Researcher: The target is small ribosomal subunit protein bS20 from Acidobacteriota, and the binder is a nanobody, numbered sequentially along its chain.

Target: MATIKGTKRQARKHHRQSLERRMRNKSVRTRVRRQMRAMRVAIADGNAEQVKALLPATLSVIDVGWRKGVLHRNTASRYKSRMAKQAQAVISGKEA

Starting design: EVQLVESGGGLVRAGGSLRLSCAASLRTSSDSIIYMGWFRQDPGKEREFVAAISSDTDVTSYPDSVKGRFTISKDNARNAVYLQMNNLKPEDTAVYYCAVPVDLGGSGSVRWYWGQGTQVTVSS

Predicted starting complex, target first:
Amino acid sequence: MATIKGTKRQARKHHRQSLERRMRNKSVRTRVRRQMRAMRVAIADGNAEQVKALLPATLSVIDVGWRKGVLHRNTASRYKSRMAKQAQAVISGKEA
Amino acid sequence: EVQLVESGGGLVRAGGSLRLSCAASLRTSSDSIIYMGWFRQDPGKEREFVAAISSDTDVTSYPDSVKGRFTISKDNARNAVYLQMNNLKPEDTAVYYCAVPVDLGGSGSVRWYWGQGTQVTVSS
Repeated sequence: MATIKGTKRQARKHHRQSLERRMRNKSVRTRVRRQMRAMRVAIADGNAEQVKALLPATLSVIDVGWRKGVLHRNTASRYKSRMAKQAQAVISGKEA
Repeated sequence: EVQLVESGGGLVRAGGSLRLSCAASLRTSSDSIIYMGWFRQDPGKEREFVAAISSDTDVTSYPDSVKGRFTISKDNARNAVYLQMNNLKPEDTAVYYCAVPVDLGGSGSVRWYWGQGTQVTVSS
């Protein structure tokens, strides 16, 4: 007879999964902030090679933030548009 | 603070292959490696981006000059990245640097750490 044992395991599993989800969301929020900051610093320095290196990861982490519910849709769209425009300006300025 | 140790450079014939390694050591758990990447530098020129991989995802980035020939990979357990360089050409001759941007916190400062570089020489 495993029914009572199985029910208690299921309750503990749900609690653990809830705690793990909460911890993952804090990590996603932190990753978005760190990645965007690294991108902004590279843009401010005018370092086209660093901007090229970071841009794909920056756009991807913003999308992850939206998919995980850490960023609202309009916020994620605005961040991506702004980063892409600023990145292109730096890259175009170095193409002499 | 981050220390980077590069290895795997050397002399190889055109068309050959090399695999570069870079291991990062962190002094504190609060340091955040955002990605690890490779740059290269010809004498008298600016460092050129070669390959990058996100620390937390599989997102990679390459310039057209190496796309299809170079592959970056990572080992998060070792805080290491690798650059597999295939079909090497004489124009790939350069000093190759491992680089890591680290978020130091505070006023939003990000510091880039660089290795000492490893020489890659491709003879025709």

How does the nanobody sit?

Modeller: All structures and outcomes here are computed, and none has been checked by experiment. The nanobody lies against a helical surface. Its Ile34, Asp103 and Val110 cover the target's arginine-rich stretch around Arg34 and Arg37, while its Asp56 forms a salt bridge with Arg31. Binder residues Tyr35, Val59, Ser61 and Trp112, plus framework Phe39 and Phe49, meet the target between Glu49 and Ser60.

Researcher: What does V59W+S61F+D103L do?

Modeller: It is expected to reduce affinity sharply. In the starting design, binder Val59 and Ser61 rest against target Pro56, and Asp103 against Arg34. The variant has no reliable placement. Crowding near Pro56 or the lost negative charge could be responsible.

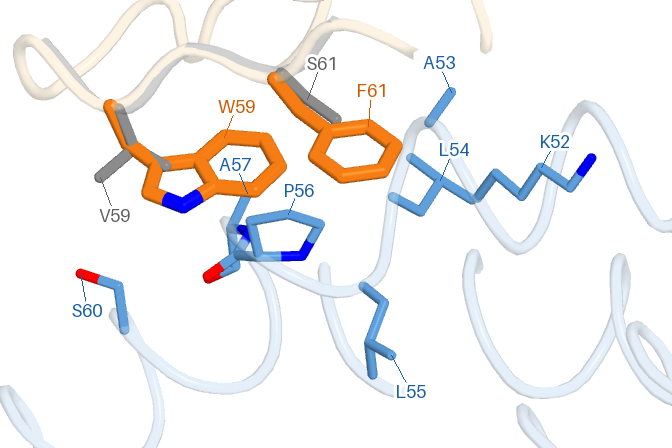
V59W+S61F overlaid on the earlier pose near target Pro56 and Ser60, with old side chains gray, new ones orange and target residues blue. Dashes in these pictures mark polar contacts in a single prediction; some don't hold up in repeat predictions, and the text doesn't count them.

Researcher: And S32W?

Modeller: This swap is expected to reduce affinity greatly. Ser32 in the binder's CDR1 only grazes target Arg34, yet with tryptophan there the binding arrangement becomes uncertain. The large ring may not fit.

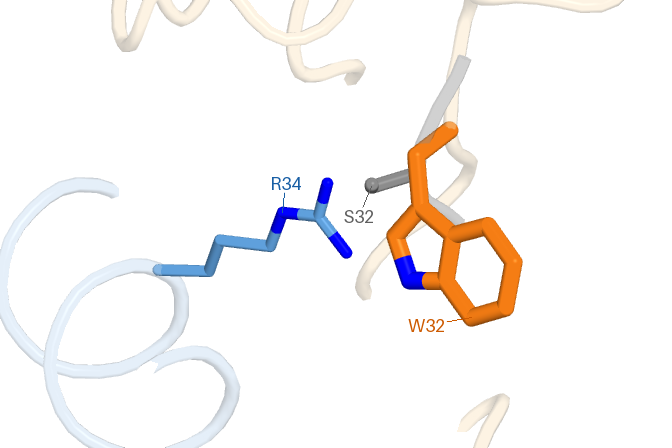
S32W beside target Arg34.

Researcher: How about I34S+V59L+V110M?

Modeller: Expect a large reduction in affinity. Binder Ile34 lies against target Arg34 and Gln35, Val59 against Pro56 and Ser60, and Val110 against Arg37, Ala38 and Val41. Three nonpolar contact points change at once, so the unsettled complex can't be blamed on one.

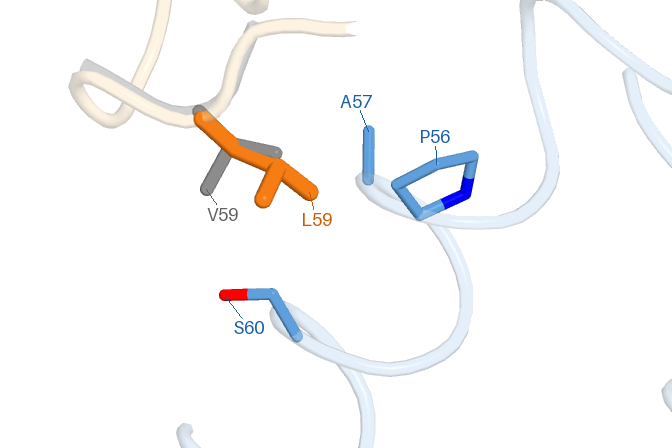
V59L superimposed on the earlier pose, with target Pro56, Ala57 and Ser60.

Researcher: What comes of S32D+S54V?

Modeller: The pair is expected to reduce affinity severely. The binder's serines only brush the target, Ser32 at Arg34 and Ser54 at Ala57. An acid near arginine sounds attractive, but no dependable pose emerges, and these light contacts don't explain why.

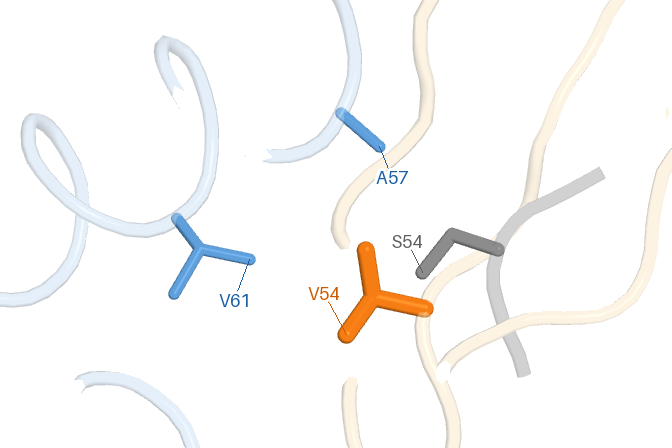
S54V near target Ala57 and Val61.

Researcher: What about W112Q?

Modeller: Affinity is expected to fall steeply. The binder's Trp112, in CDR3, hydrogen-bonds to target Gln50 and lies against both Gln50 and Leu54. Glutamine can also form hydrogen bonds, yet the pose becomes doubtful, suggesting that the broad aromatic surface matters.

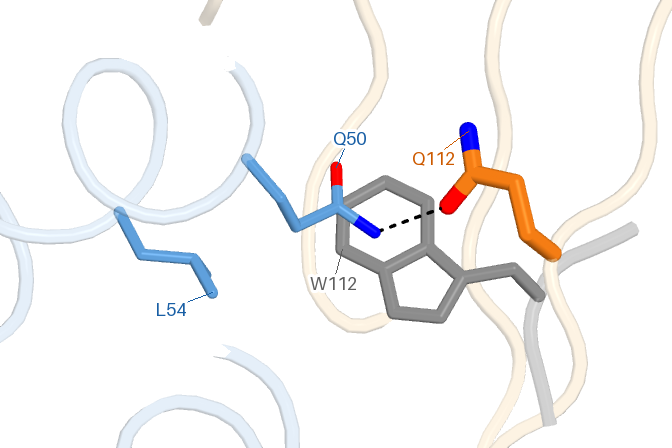
W112Q with target Gln50 and Leu54.

Researcher: And S54V+V59W?

Modeller: That is expected to reduce affinity considerably. Both swaps enlarge binder CDR2 side chains, Ser54 by target Ala57 and Val59 by Pro56 and Ser60. The variant can't be placed with confidence, perhaps because the helix leaves little room.

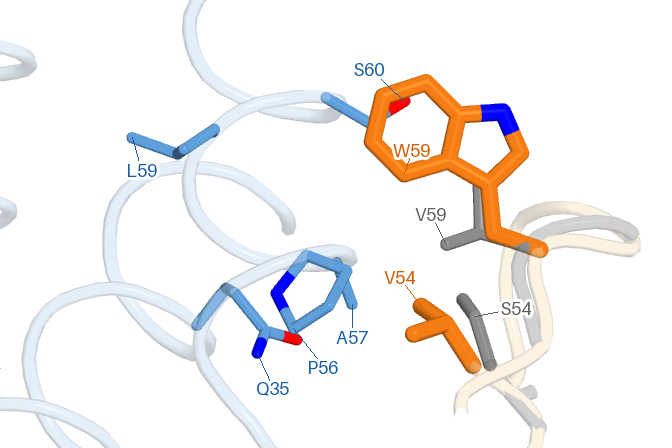
S54V+V59W laid onto the earlier pose, near target Pro56, Ala57 and Ser60.

Researcher: How does V59W+W112L fare?

Modeller: A major reduction in affinity is expected, with no convincing complex. Leucine at binder position 112 stays nonpolar but can't make tryptophan's hydrogen bond to target Gln50. Position 59 also gains bulk beside Pro56, so either swap could be at fault.

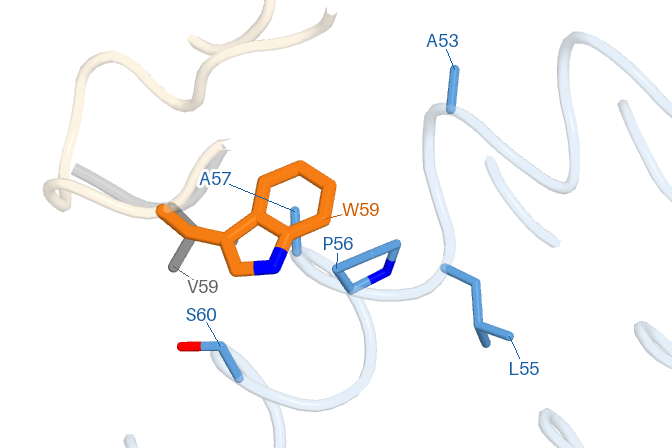
V59W overlaid on the earlier pose, with target Pro56, Ala57 and Ser60.

Researcher: What happens with S32D+S61R?

Modeller: It is expected to reduce affinity substantially, leaving the binder's position unresolved. Binder Ser61 nestles against target Pro56, where a long, charged arginine may fit poorly. The accompanying swap near target Arg34 prevents a separate verdict.

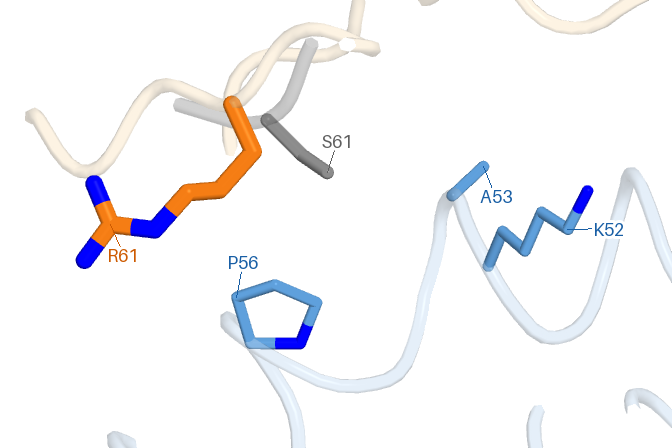
S61R superimposed on the earlier pose, near target Lys52, Ala53 and Pro56.

Researcher: And P101D+G108N+W112S?

Modeller: These CDR3 swaps are expected to reduce affinity heavily, and no trustworthy pose remains. Binder Pro101 and Gly108 only skim target Leu54 and Arg37, respectively. Removing the Trp112 ring from Gln50 and Leu54 is a plausible cause, though replacing proline and glycine could also reshape the loop.

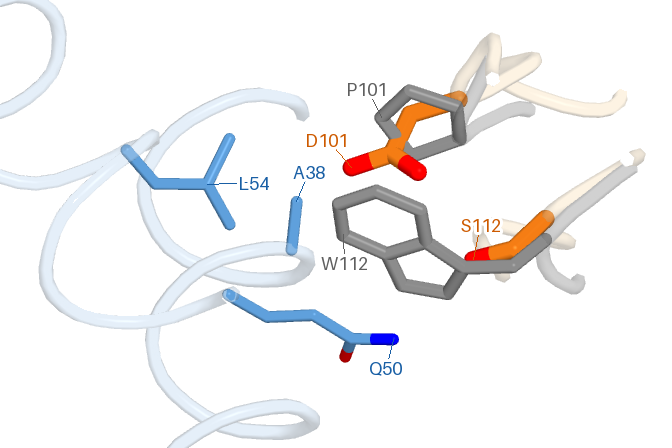
P101D+W112S laid onto the earlier pose, with target Ala38, Gln50 and Leu54.

Researcher: What does D103Q do?

Modeller: Alone, it is expected to reduce affinity drastically. Binder Asp103 sits against target Arg34, and with neutral glutamine the arrangement is no longer credible. This basic patch seems to need a negative partner.

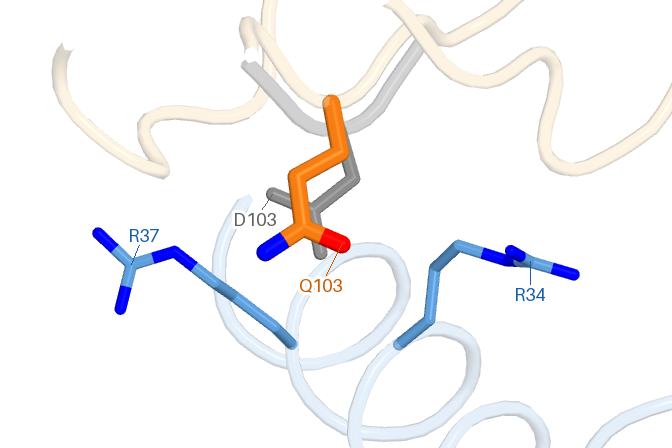
D103Q near target Arg34 and Arg37.

Researcher: How about P101V+D103E?

Modeller: This pair is expected to enhance affinity and becomes the running best. Binder Glu103 keeps the contact with target Arg34 and adds salt bridges to Arg33 and Arg34, probably because it carries the same charge one carbon farther out. At binder position 101, a faint contact shifts from target Leu54 to Ala38. Elsewhere, binder Tyr35 trades Ala53 for Gln35 and Ala57, Phe39 gains Gln50, and Val59 loses Pro56. Neither swap can take sole credit.

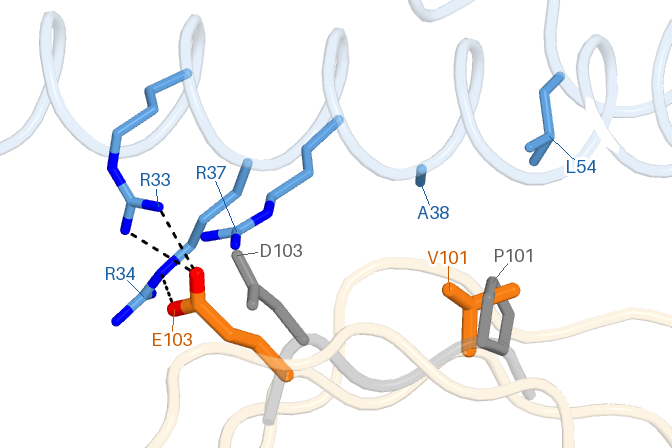
P101V+D103E with target Arg33, Arg34, Ala38 and Leu54.

Researcher: On that background, what does G108K do?

Modeller: It is expected to leave affinity about the same, so it isn't kept. In the running best, binder Gly108 makes a backbone hydrogen bond to target Arg37, whereas lysine only grazes that residue. The bond seems dispensable.

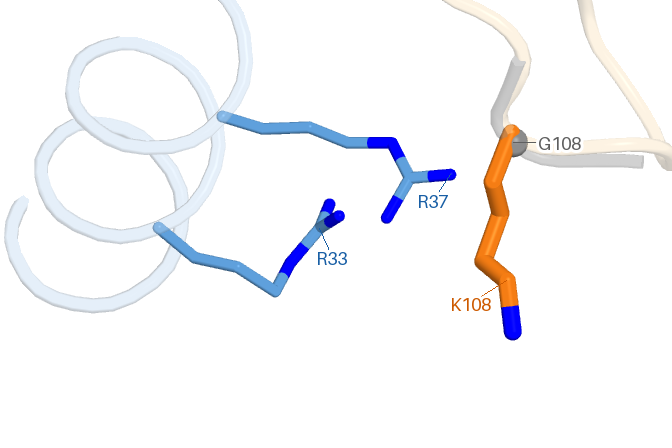
G108K near target Arg33 and Arg37.

Researcher: And S32V+T57G+G108K?

Modeller: Together they are expected to enhance affinity, and all three enter the running best. Binder Val32 replaces serine's hydrogen bond to target Arg34 with nonpolar contact, which may suit a side chain far smaller than tryptophan. Binder position 57 has no lasting target contact before or after. Lys108 gives up the bond to target Arg37 and brings positive charge near Arg34. Binder Tyr35 regains Ala53 but leaves Gln35, Val59 regains Pro56, and Ser61 loses a hydrogen bond to Ala53's backbone. Since G108K alone changes little, the gain probably involves one or both of the other swaps.

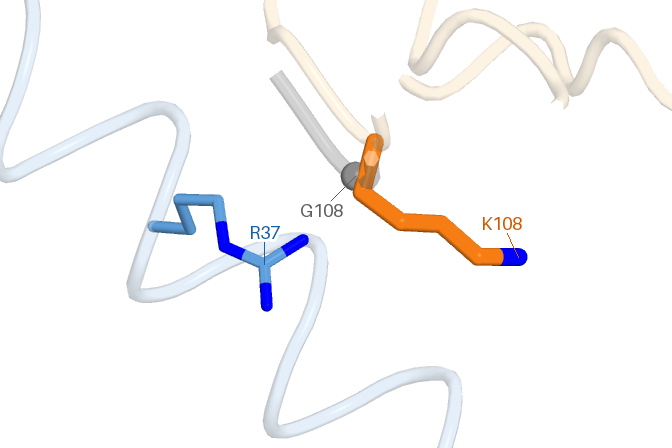
G108K beside target Arg37.

Researcher: What about E103T+V110A?

Modeller: Affinity is expected to drop markedly. In the running best, binder Glu103 forms salt bridges with target Arg33, Arg34 and Arg37, while Val110 covers Arg37, Ala38 and Val41. Threonine removes the charge and alanine shrinks the nonpolar surface, and either might explain why the pose becomes uncertain.

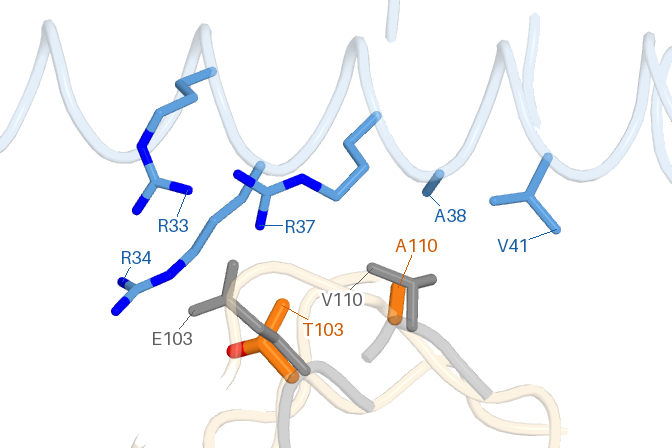
E103T+V110A overlaid on the earlier pose, with target Arg33, Arg34, Arg37, Ala38 and Val41.

Researcher: How does Y35N fare?

Modeller: It is expected to enhance affinity and joins the running best. Binder Tyr35 lies against target Ala53 and Leu54. Asparagine gives up Ala53, keeps Leu54 and hydrogen-bonds to target Gln35. With only one swap in this round, the gain belongs to it, plausibly because a compact amide pairs well with glutamine.

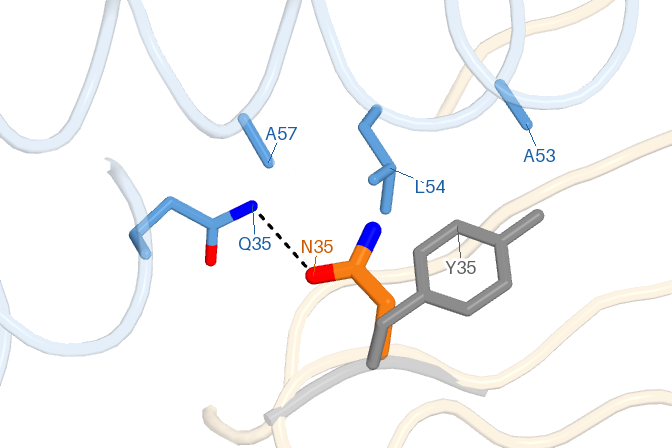
Y35N with target Gln35, Ala53 and Leu54.

Researcher: And S29F+S55G+K108R?

Modeller: No appreciable change in affinity is expected, so the running best stands. Binder positions 29 and 55 make no persistent target contact either way. Lys108, which by now has the backbone hydrogen bond to target Arg37, passes it on to Arg108. The like-charge neighbor merely changes from target Arg34 to Arg33.

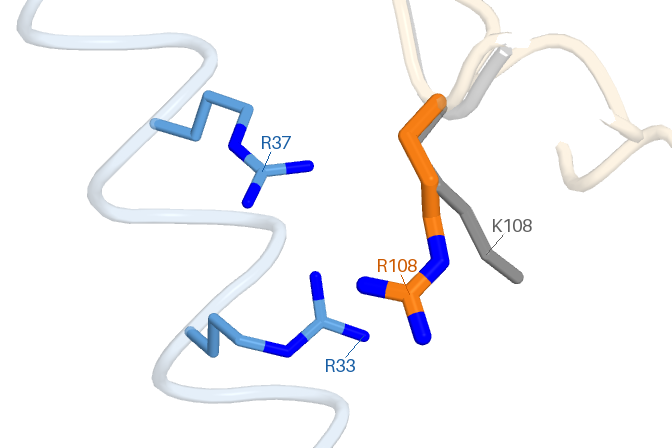
K108R near target Arg33 and Arg37.

Researcher: What does I34D+D56P do?

Modeller: It is expected to reduce affinity strongly, with no well-defined complex. Binder Ile34 fits against target Arg34, Gln35 and Ala38, and Asp56 forms a salt bridge with Arg31. Aspartate puts charge into a nonpolar contact, while proline removes the bridge and constrains CDR2. Their shares can't be separated.

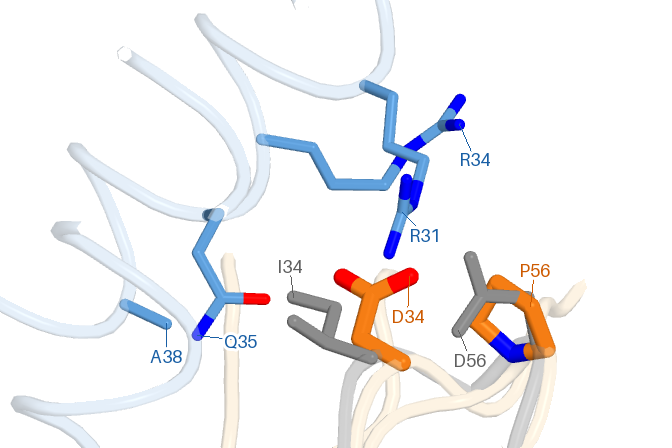
I34D+D56P superimposed on the earlier pose, with target Arg31, Arg34, Gln35 and Ala38.

Researcher: Which design comes out best overall?

Modeller: The one carrying S32V+Y35N+T57G+P101V+D103E+G108K. Its interface is confidently modelled, and its predicted affinity is far better than the starting design's.

Final design: EVQLVESGGGLVRAGGSLRLSCAASLRTSSDVIINMGWFRQDPGKEREFVAAISSDGDVTSYPDSVKGRFTISKDNARNAVYLQMNNLKPEDTAVYYCAVVVELGGSKSVRWYWGQGTQVTVSS

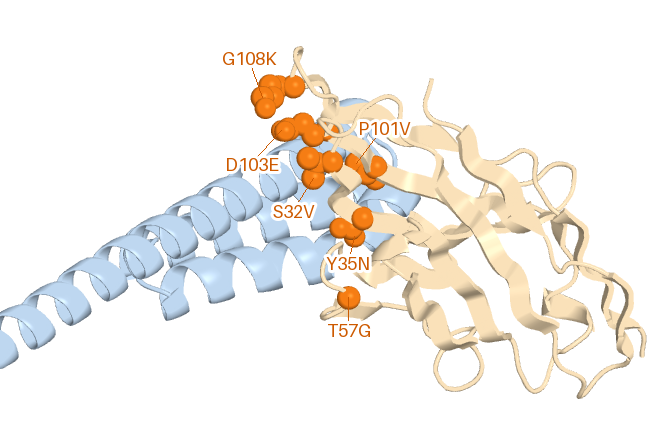
The whole final complex, with the target pale blue, the binder pale orange and side chains that differ from the start as orange spheres.

Researcher: So what does this target want from a binder?

Modeller: The predictions favor acids facing its arginines: binder Glu103 at Arg33 and Arg34, and Asp56 at Arg31. They favor Trp112 against target Gln50 and Leu54, and a small amide at binder position 35 to pair with Gln35. Compact nonpolar Val32, Ile34 and Val110 cover the target from Arg34 to Ala38, while Val59 and small Ser61 meet Pro56. Framework Phe39 and Phe49 lie against Glu49 and Ala53, though neither is varied. Binder position 108 tolerates glycine, lysine or arginine.

The clearest things to avoid are neutralizing binder position 103, losing the ring at 112 and putting a very large residue at 32. Enlarging 54, 59 or 61, or replacing Ile34, Asp56 or Val110, also looks unfavorable, but that evidence comes only from combined swaps.